# Reading a minibinder interface on a Boletales helitron protein

The binder covers a set of strands and loops, bordered by a helix, on a Helitron helicase-like domain-containing protein from Boletales. This surface mixes polar and charged side chains with nonpolar ones.

Target sequence: MEHIARWKAIPEQTVIATGTNIYIPQIIYQPYTEADRVRYIEKANLKEPILFVTSHPDQWGVSLDDALKAKLRDLHGRDDHMFEDCGPSVSIRLQWPGYRSWTKQIPTMDFKSPKCPITKAKLAKNVANCVKRFIEEKGPGRMEMEGDRSWRVGPRYIRLEDLMLVSLHHISKGSWQPQLRLRTPLSEILQRRTPHVPPPGI

Starting binder sequence: MNKEVAIKILKKFLKDLKKAKSWKELFLALEQFFDDLQKNELPEVYDFFDEQVYDIGEKIKDVADQINELIKRVEEYIKELEQ

Co-folded model of the target and the binder:
Amino acid sequence: MEHIARWKAIPEQTVIATGTNIYIPQIIYQPYTEADRVRYIEKANLKEPILFVTSHPDQWGVSLDDALKAKLRDLHGRDDHMFEDCGPSVSIRLQWPGYRSWTKQIPTMDFKSPKCPITKAKLAKNVANCVKRFIEEKGPGRMEMEGDRSWRVGPRYIRLEDLMLVSLHHISKGSWQPQLRLRTPLSEILQRRTPHVPPPGI
Amino acid sequence: MNKEVAIKILKKFLKDLKKAKSWKELFLALEQFFDDLQKNELPEVYDFFDEQVYDIGEKIKDVADQINELIKRVEEYIKELEQ
């Protein structure tokens, strides 16, 4: 339950700072069976979330586009090693509204000589690449499930360039889930649709 | 779910597990399995195995790290004897 409180606290705290932070409203991942929830959540000793905070300017979150381009000079703790006590890879989970559960593994080690844990900057890049892959895979199609169509991804909808990575949360033993916020106002994103044909109804 | 694709991926994973002779081969087999499941949109299979496989991978990495530490200690000891 502590990890749920940590997840919920991020949107609450950042709303105070800007008043315009709109988060992608994800459901927190959990294993399907009660036995697996006990084993991989309750008994897993889940870690504190990893926070992505910058200076110059001071802000909560890094642009996913900047993370992909390694433009993270002002990221606090950018060269800190992540996942030192983890297995060789972790799952990044996206529970995007209107889409099926999506996951991809990222490595916890760099293949440099000598091998070392990935840095926070490299982690941000890997998470950004996961979100990029998700948008590329789902963008050509319609949303997979009923829901608020405001969260649709694609070239005329939410793009990678619209997104900020705020935090990465340890939500089960092998799984981490990012809190993502919009840097582009949702009203501006909704105006991208051309021709003006409403999406199929909810 | 496409059961035929799922069975093919599971059989490949099983083969890779049975033939792996090193920690590296085992880690590659684990990585490939989840990549195949993600690419083929098999989240039910992914979810069934991923936490257990993560657990196994963590233990294997711990053992591999201890072996690497032993290698370093042996190399240092040989150097001392050669002086």

Every structure here is computed, and every change in binding is a prediction rather than a measurement. Each design adds mutations to the template, the best binder so far, and is compared with it. The 83-residue starting binder is the first template.

## The contact faces of helices 2 and 3

Problem: Binder Gln38, in helix 2, hydrogen-bonds to target Glu137. Binder Glu51, in helix 3, rests on target Tyr40 and hydrogen-bonds to Ser172, Ser175 and the Gly174 backbone. What do Q38T and E51Y do?

Solution: By the model, this design is less likely to bind, and the template stays. No reliable pose emerges, so the new contacts are unknown. Threonine may fall short of glutamine's partner, and tyrosine may fit poorly where a carboxylate accepted hydrogen bonds.

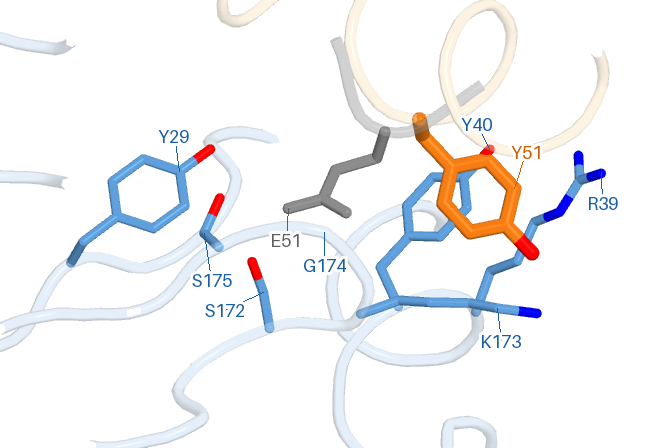
E51Y is laid onto the template's pose near target Tyr40, Ser172 and Ser175, with the old side chain gray, the new one orange and target residues blue. These views use one predicted model apiece and draw its polar contacts as dashes; the text follows the consensus of the predictions, so the two can differ.

Problem: Binder Lys61, in the loop after helix 3, hydrogen-bonds to the backbone of target Cys86 and lies against Gly87, Pro88 and Met109. What if K61R accompanies E51F, at the glutamate bonded to the target's serines?

Solution: Binding is predicted to be less likely, and neither mutation is kept. The binder's placement is uncertain. Phenylalanine cannot replace the glutamate's hydrogen bonds, and arginine, though still positive, may be too broad at its tip.

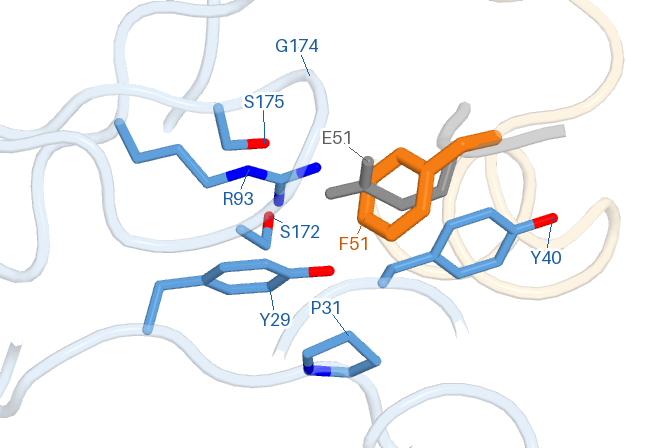
E51F is overlaid on the template's pose near target Tyr40, Ser172 and Ser175.

Problem: Binder Asp50, in helix 3, forms a salt bridge with target Arg93. How does D50G fare with K61F, at the lysine touching target Cys86 and Pro88?

Solution: The model finds this design less likely to bind and gives no dependable pose. Both side chains lose their polar groups, and glycine may also loosen the helix. The template is unchanged.

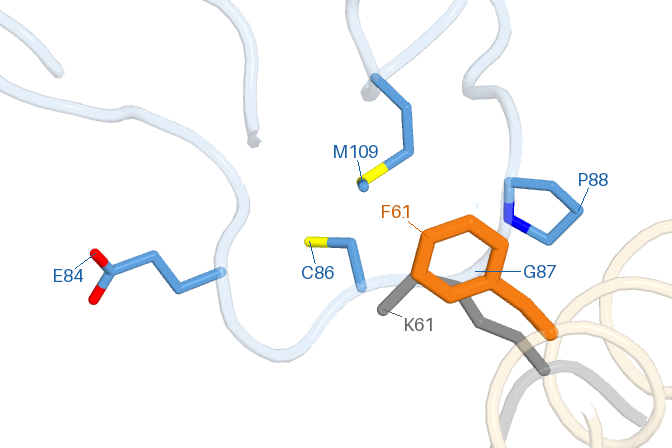
K61F is overlaid on the template's pose beside target Cys86, Pro88 and Met109.

Problem: Binder Phe27, in helix 2, sits against target Pro88. Binder Glu58, in helix 3, touches target Gly87 and pairs with Lys173. What follows from F27W and E58D?

Solution: The predicted chance of binding falls, so both are dropped. Without a trustworthy pose the cause is unclear, although tryptophan may fit less well than phenylalanine.

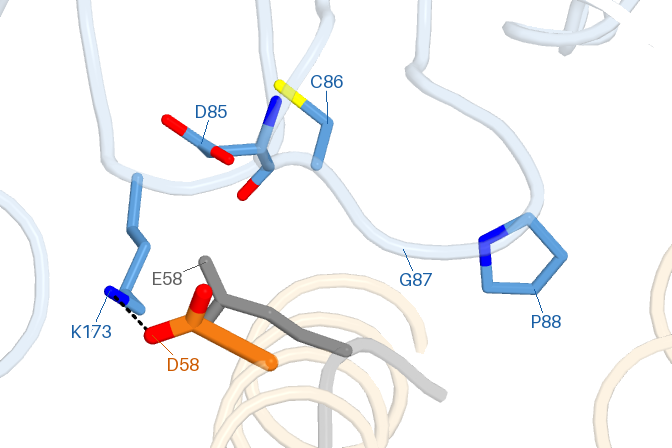
E58D is shown with target Gly87, Pro88 and Lys173.

Problem: F27Y adds a hydroxyl to the binder ring on target Pro88, and D50E lengthens the acid paired with target Arg93. How does the design respond?

Solution: It is less likely to bind, by the model, and is set aside with its pose unresolved. Similar chemistry need not mean a similar fit: the hydroxyl may lack a partner, or the longer acid may misplace its charge.

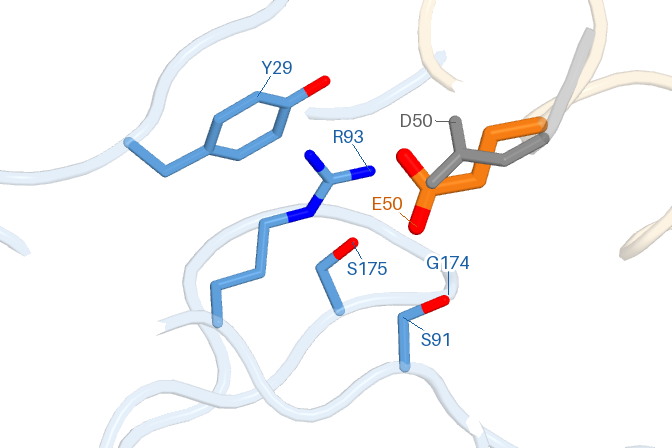
D50E is overlaid on the template's pose near target Ser91, Arg93 and Ser175.

Problem: Binder Phe34, in helix 2, leans on target Gln105. What happens when F34H joins E58G, at the glutamate touching target Gly87 and Lys173?

Solution: The model rates binding as less likely and cannot settle on a placement. Histidine offers less nonpolar surface and glycine favors helices poorly, so either could contribute. The template stands.

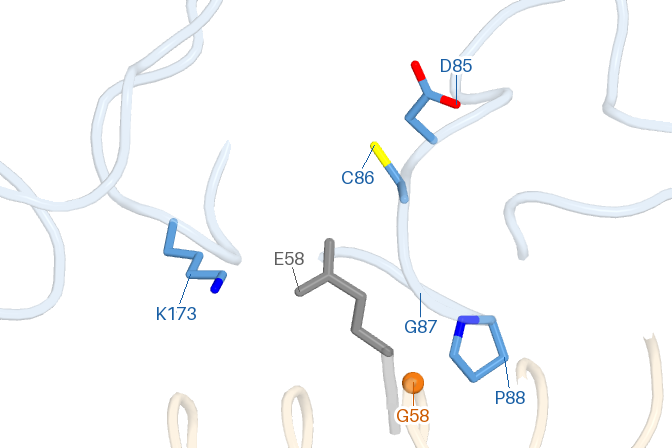
E58G is overlaid on the template's pose near target Gly87 and Lys173.

Problem: E51T shortens the binder residue bonded to target Ser172 and Ser175, while K61D reverses the charge beside target Cys86. What is the result?

Solution: This design is predicted to be less likely to bind and is discarded. No convincing pose forms. Threonine lacks glutamate's reach and charge, and aspartate cannot donate a hydrogen bond to a backbone carbonyl.

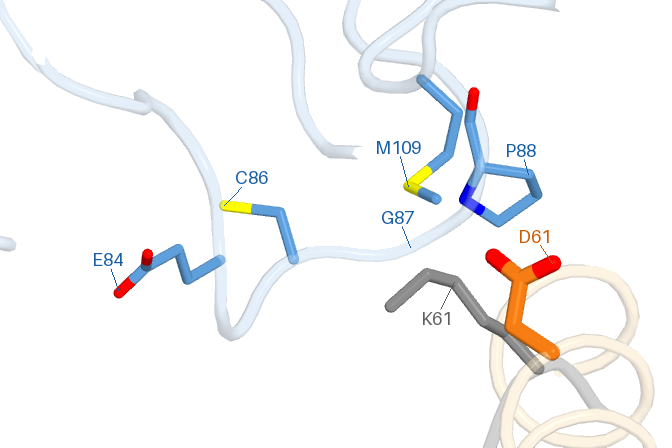
K61D is overlaid on the template's pose near target Glu84, Cys86 and Met109.

Problem: Binder Tyr46, in helix 3, hydrogen-bonds to target Ser91 and rests on Thr103. How does Y46I fare with Q38Y and K61N, at the residues bonded to target Glu137 and Cys86?

Solution: Binding becomes less likely in the model, with no clear pose, and none is retained. Isoleucine lacks tyrosine's hydroxyl and flat ring, but the other mutations could matter as much.

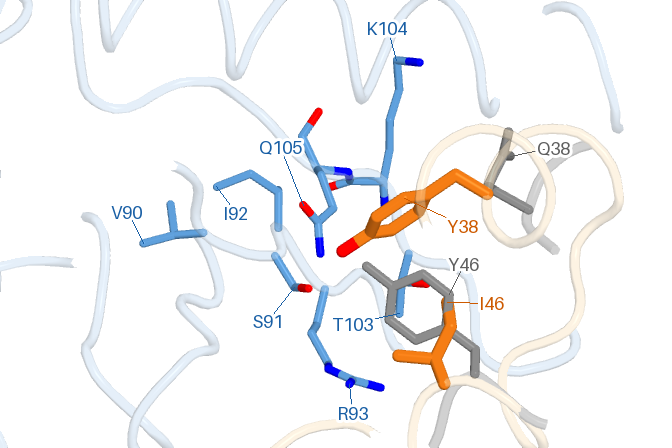
Q38Y and Y46I are overlaid on the template's pose near target Ser91, Thr103 and Gln105.

Problem: Binder Asn2, in the opening loop, has no lasting target contact. What does N2D do alongside E51Y, at the glutamate resting on target Tyr40?

Solution: The model again makes binding less likely and leaves the pose uncertain, so the template remains. Since position 2 makes no contact, suspicion falls on the loss of Glu51, although that mutation is never tested alone.

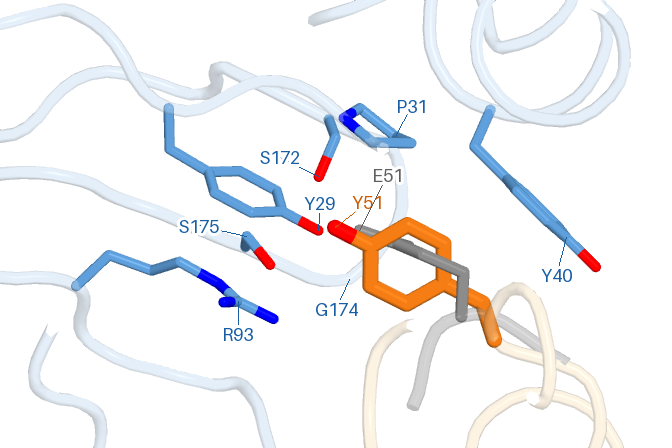
E51Y is overlaid on the template's pose near target Tyr29, Tyr40 and Ser172.

## The rim and helix 4

Problem: Binder Asp55, in helix 3, pairs with target Lys173. Binder Lys39, in helix 2, and Ala64, in helix 4, have no regular partners. What do K39D, D55E and A64D do?

Solution: By the model, this design is far more likely to bind, and it becomes the template. Binder Glu55 forms a salt bridge with target Arg39, hydrogen-bonds to Tyr40 and lies against Tyr40 and Lys173. Binder Asp64 pairs with target Lys115, while Asp39 sits near the like charge of Glu137.

Elsewhere, binder Trp23 gains contact with target Gly87, Pro88 and Phe111. Binder Glu41 and Glu44 lose their salt bridges, and Glu51 loses its bond to target Ser175. Acids reaching the target's basic rim plausibly help, but no single mutation can be credited.

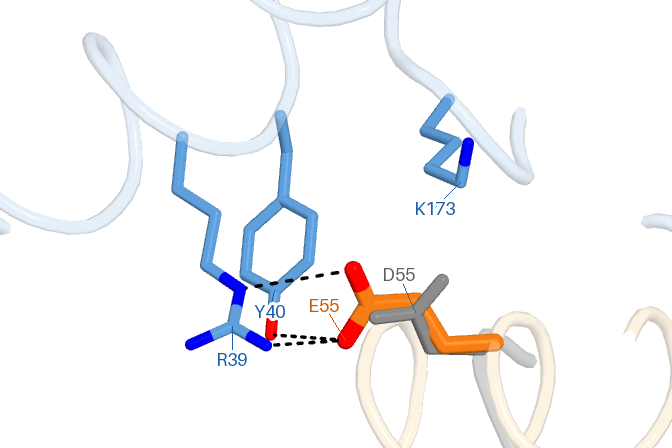
D55E is shown with target Arg39, Tyr40 and Lys173.

Problem: Neither binder Gln32, in helix 2, nor Val63, early in helix 4, keeps a contact with the target. What comes of Q32K and V63P?

Solution: The predicted likelihood of binding rises greatly, making this the new template. Binder Lys32 still has no steady partner, and Pro63 only grazes target Lys115, so direct contacts do not explain the gain.

Helix 2 shifts its contacts: binder Phe27 moves from target Pro88 to Gln105, Leu30 meets Pro88, and Glu31 meets Lys104. Binder Trp23 leaves target Gly87, and Asp35 loses a salt bridge to Arg133. Proline's rigid backbone may help reposition the helices.

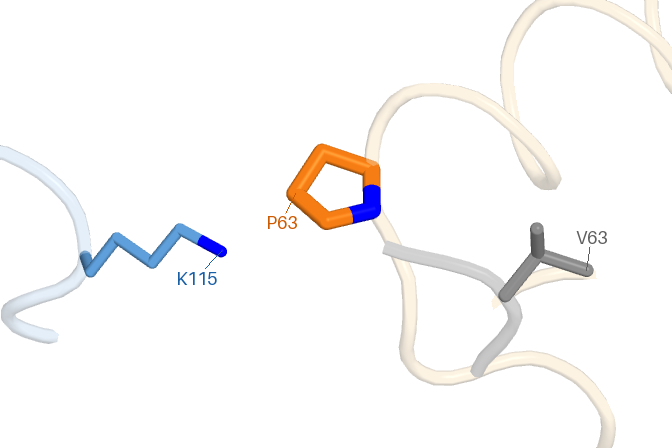
V63P is shown near target Lys115, with the old binder laid onto the new pose.

## The nonpolar patch and neighboring helix 3

Problem: Binder Phe27 now lies against target Ser89, Gln105, Ile106, Pro107 and Phe111, and binder Leu30 covers target Pro88. Binder Glu44, in helix 3, brushes target Tyr32. How do F27L, L30A and E44S fare?

Solution: The design is far less likely to bind, by the model, and is not carried forward. Binder Leu27 touches target Pro88, Pro107 and Phe111 but loses Ser89, Gln105 and Ile106. Binder Ala30 has no stable contact, and Ser44 only skims target Tyr32, Thr33 and Asp36. The smaller side chains at 27 and 30 probably leave the patch poorly filled.

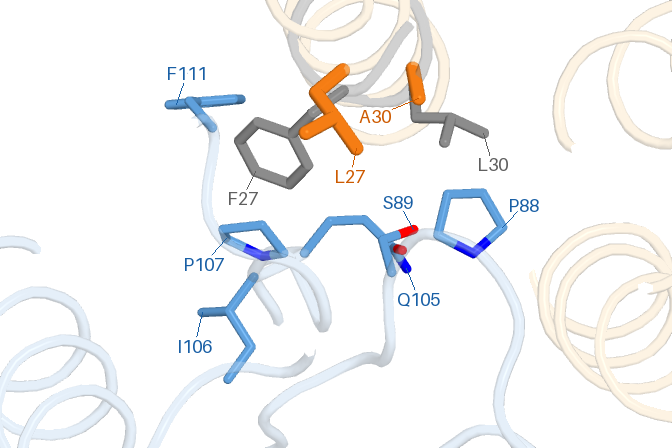
F27L and L30A are shown with target Pro88, Gln105, Pro107 and Phe111.

Problem: In helix 3, binder Gly57 lightly touches target Asp85, Cys86 and Gly87, and Glu58 now only grazes Asp85. What do G57M and E58K do?

Solution: The model judges binding less likely, so the template holds. Binder Met57 presses on target Gly87 and Pro88, Lys58 still just brushes Asp85, and Asp47 gains contact with Tyr40. These contacts do not explain the decline, though methionine may crowd a close approach that glycine allows.

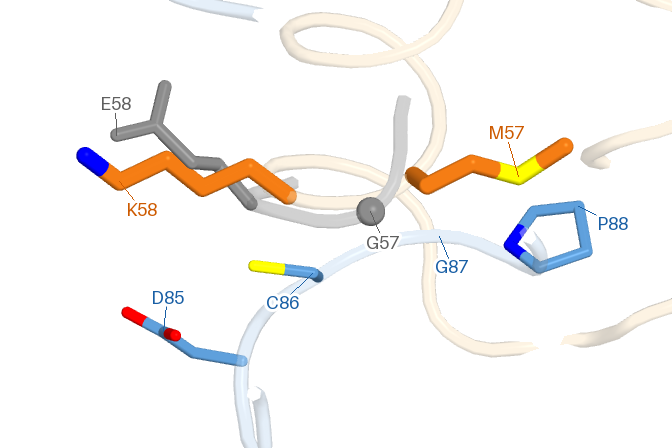
G57M and E58K are shown beside target Asp85, Gly87 and Pro88.

Problem: Binder Asp50 now hydrogen-bonds to target Ser91 and Ser175, pairs with Arg93 and touches Gly174. Binder Glu55 pairs with target Lys173, and Pro63 skims Lys115. What follows from D50N, E55D and P63V?

Solution: Predicted binding becomes much less likely, and all three are dropped. Binder Asn50 bonds to target Ser91, Gln105 and Ser175 but loses the Arg93 salt bridge. Binder Asp55 still pairs with target Lys173, and Val63 has no steady contact.

Helix 2 largely reverts: binder Trp23 returns to target Gly87 and Phe27 to Pro88, while Leu30 and Glu31 lose their gains. Binder Gln38 meets target Trp102. The lost charge may matter, and the reversal fits a positioning role for Pro63 without proving it.

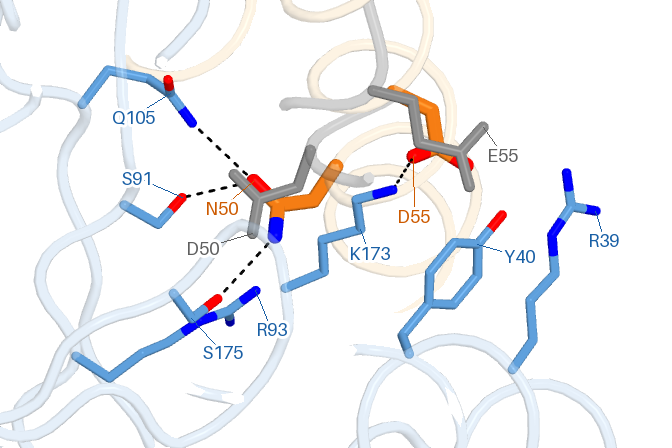
D50N and E55D are shown with target Ser91, Arg93, Lys173 and Ser175.

Problem: Binder Trp23, in helix 2, rests on target Pro88 and Met109. What happens when W23F is paired with E58K, at the glutamate grazing target Asp85?

Solution: This design is more likely to bind, by the model, and becomes the template. Binder Phe23 keeps both partners and adds target Pro107, Phe111 and Pro114. Binder Lys58 only brushes target Asp85, and Asp47 gains contact with Tyr40. The smaller ring probably nestles better among the prolines, although E58K may also contribute.

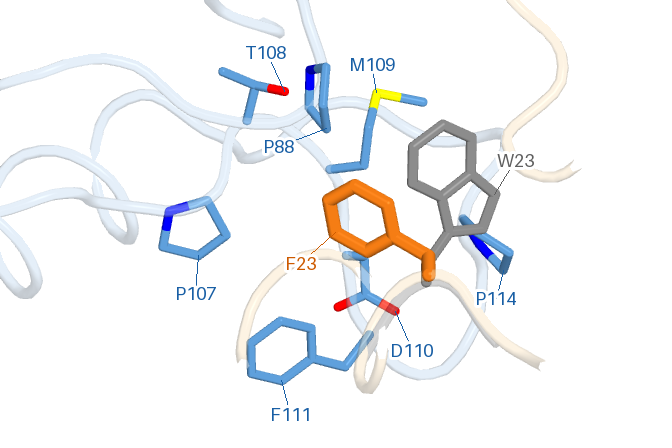
W23F is shown with target Pro88, Pro107, Met109, Phe111 and Pro114.

## What the target asks of a binder

The best design carries W23F, Q32K, K39D, D55E, E58K, V63P and A64D. The model places it confidently and finds it far more likely to bind than the starting binder.

Final binder sequence: MNKEVAIKILKKFLKDLKKAKSFKELFLALEKFFDDLQDNELPEVYDFFDEQVYEIGKKIKDPDDQINELIKRVEEYIKELEQ

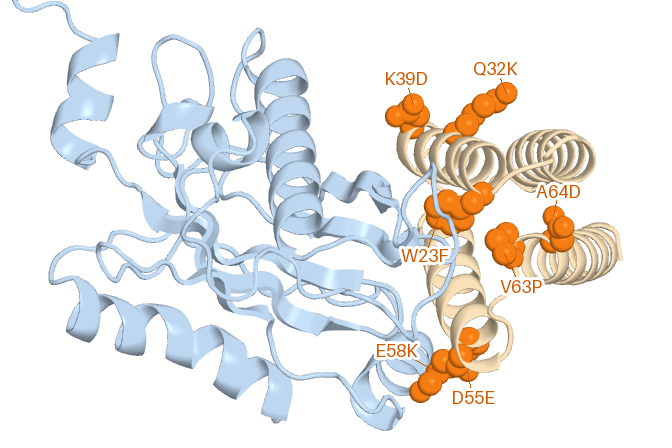
The final complex shows the target in pale blue and the binder in pale orange, with side chains that differ from the start as orange spheres.

The predictions favor nonpolar side chains over target Pro88, Pro107, Met109 and Phe111, supplied by binder Phe23, Leu26, Phe27 and Leu30. Nearby, binder Phe34 rests on target Gln105, and Tyr46 hydrogen-bonds to Ser91, Thr103 and Gln105.

They also favor acids facing the target's basic residues. Binder Asp47 and Asp50 pair with Arg93, Glu51 and Glu55 with Lys173, Glu31 and Asp35 with Lys104, and Glu41 with Arg100. Proline at binder position 63 may help set the pose.

The predictions disfavor designs that replace binder Phe27, Asp50, Glu51 or Lys61, shrink Leu30, or put methionine at 57. Because every mutation comes with others, these cautions are inferences from combinations.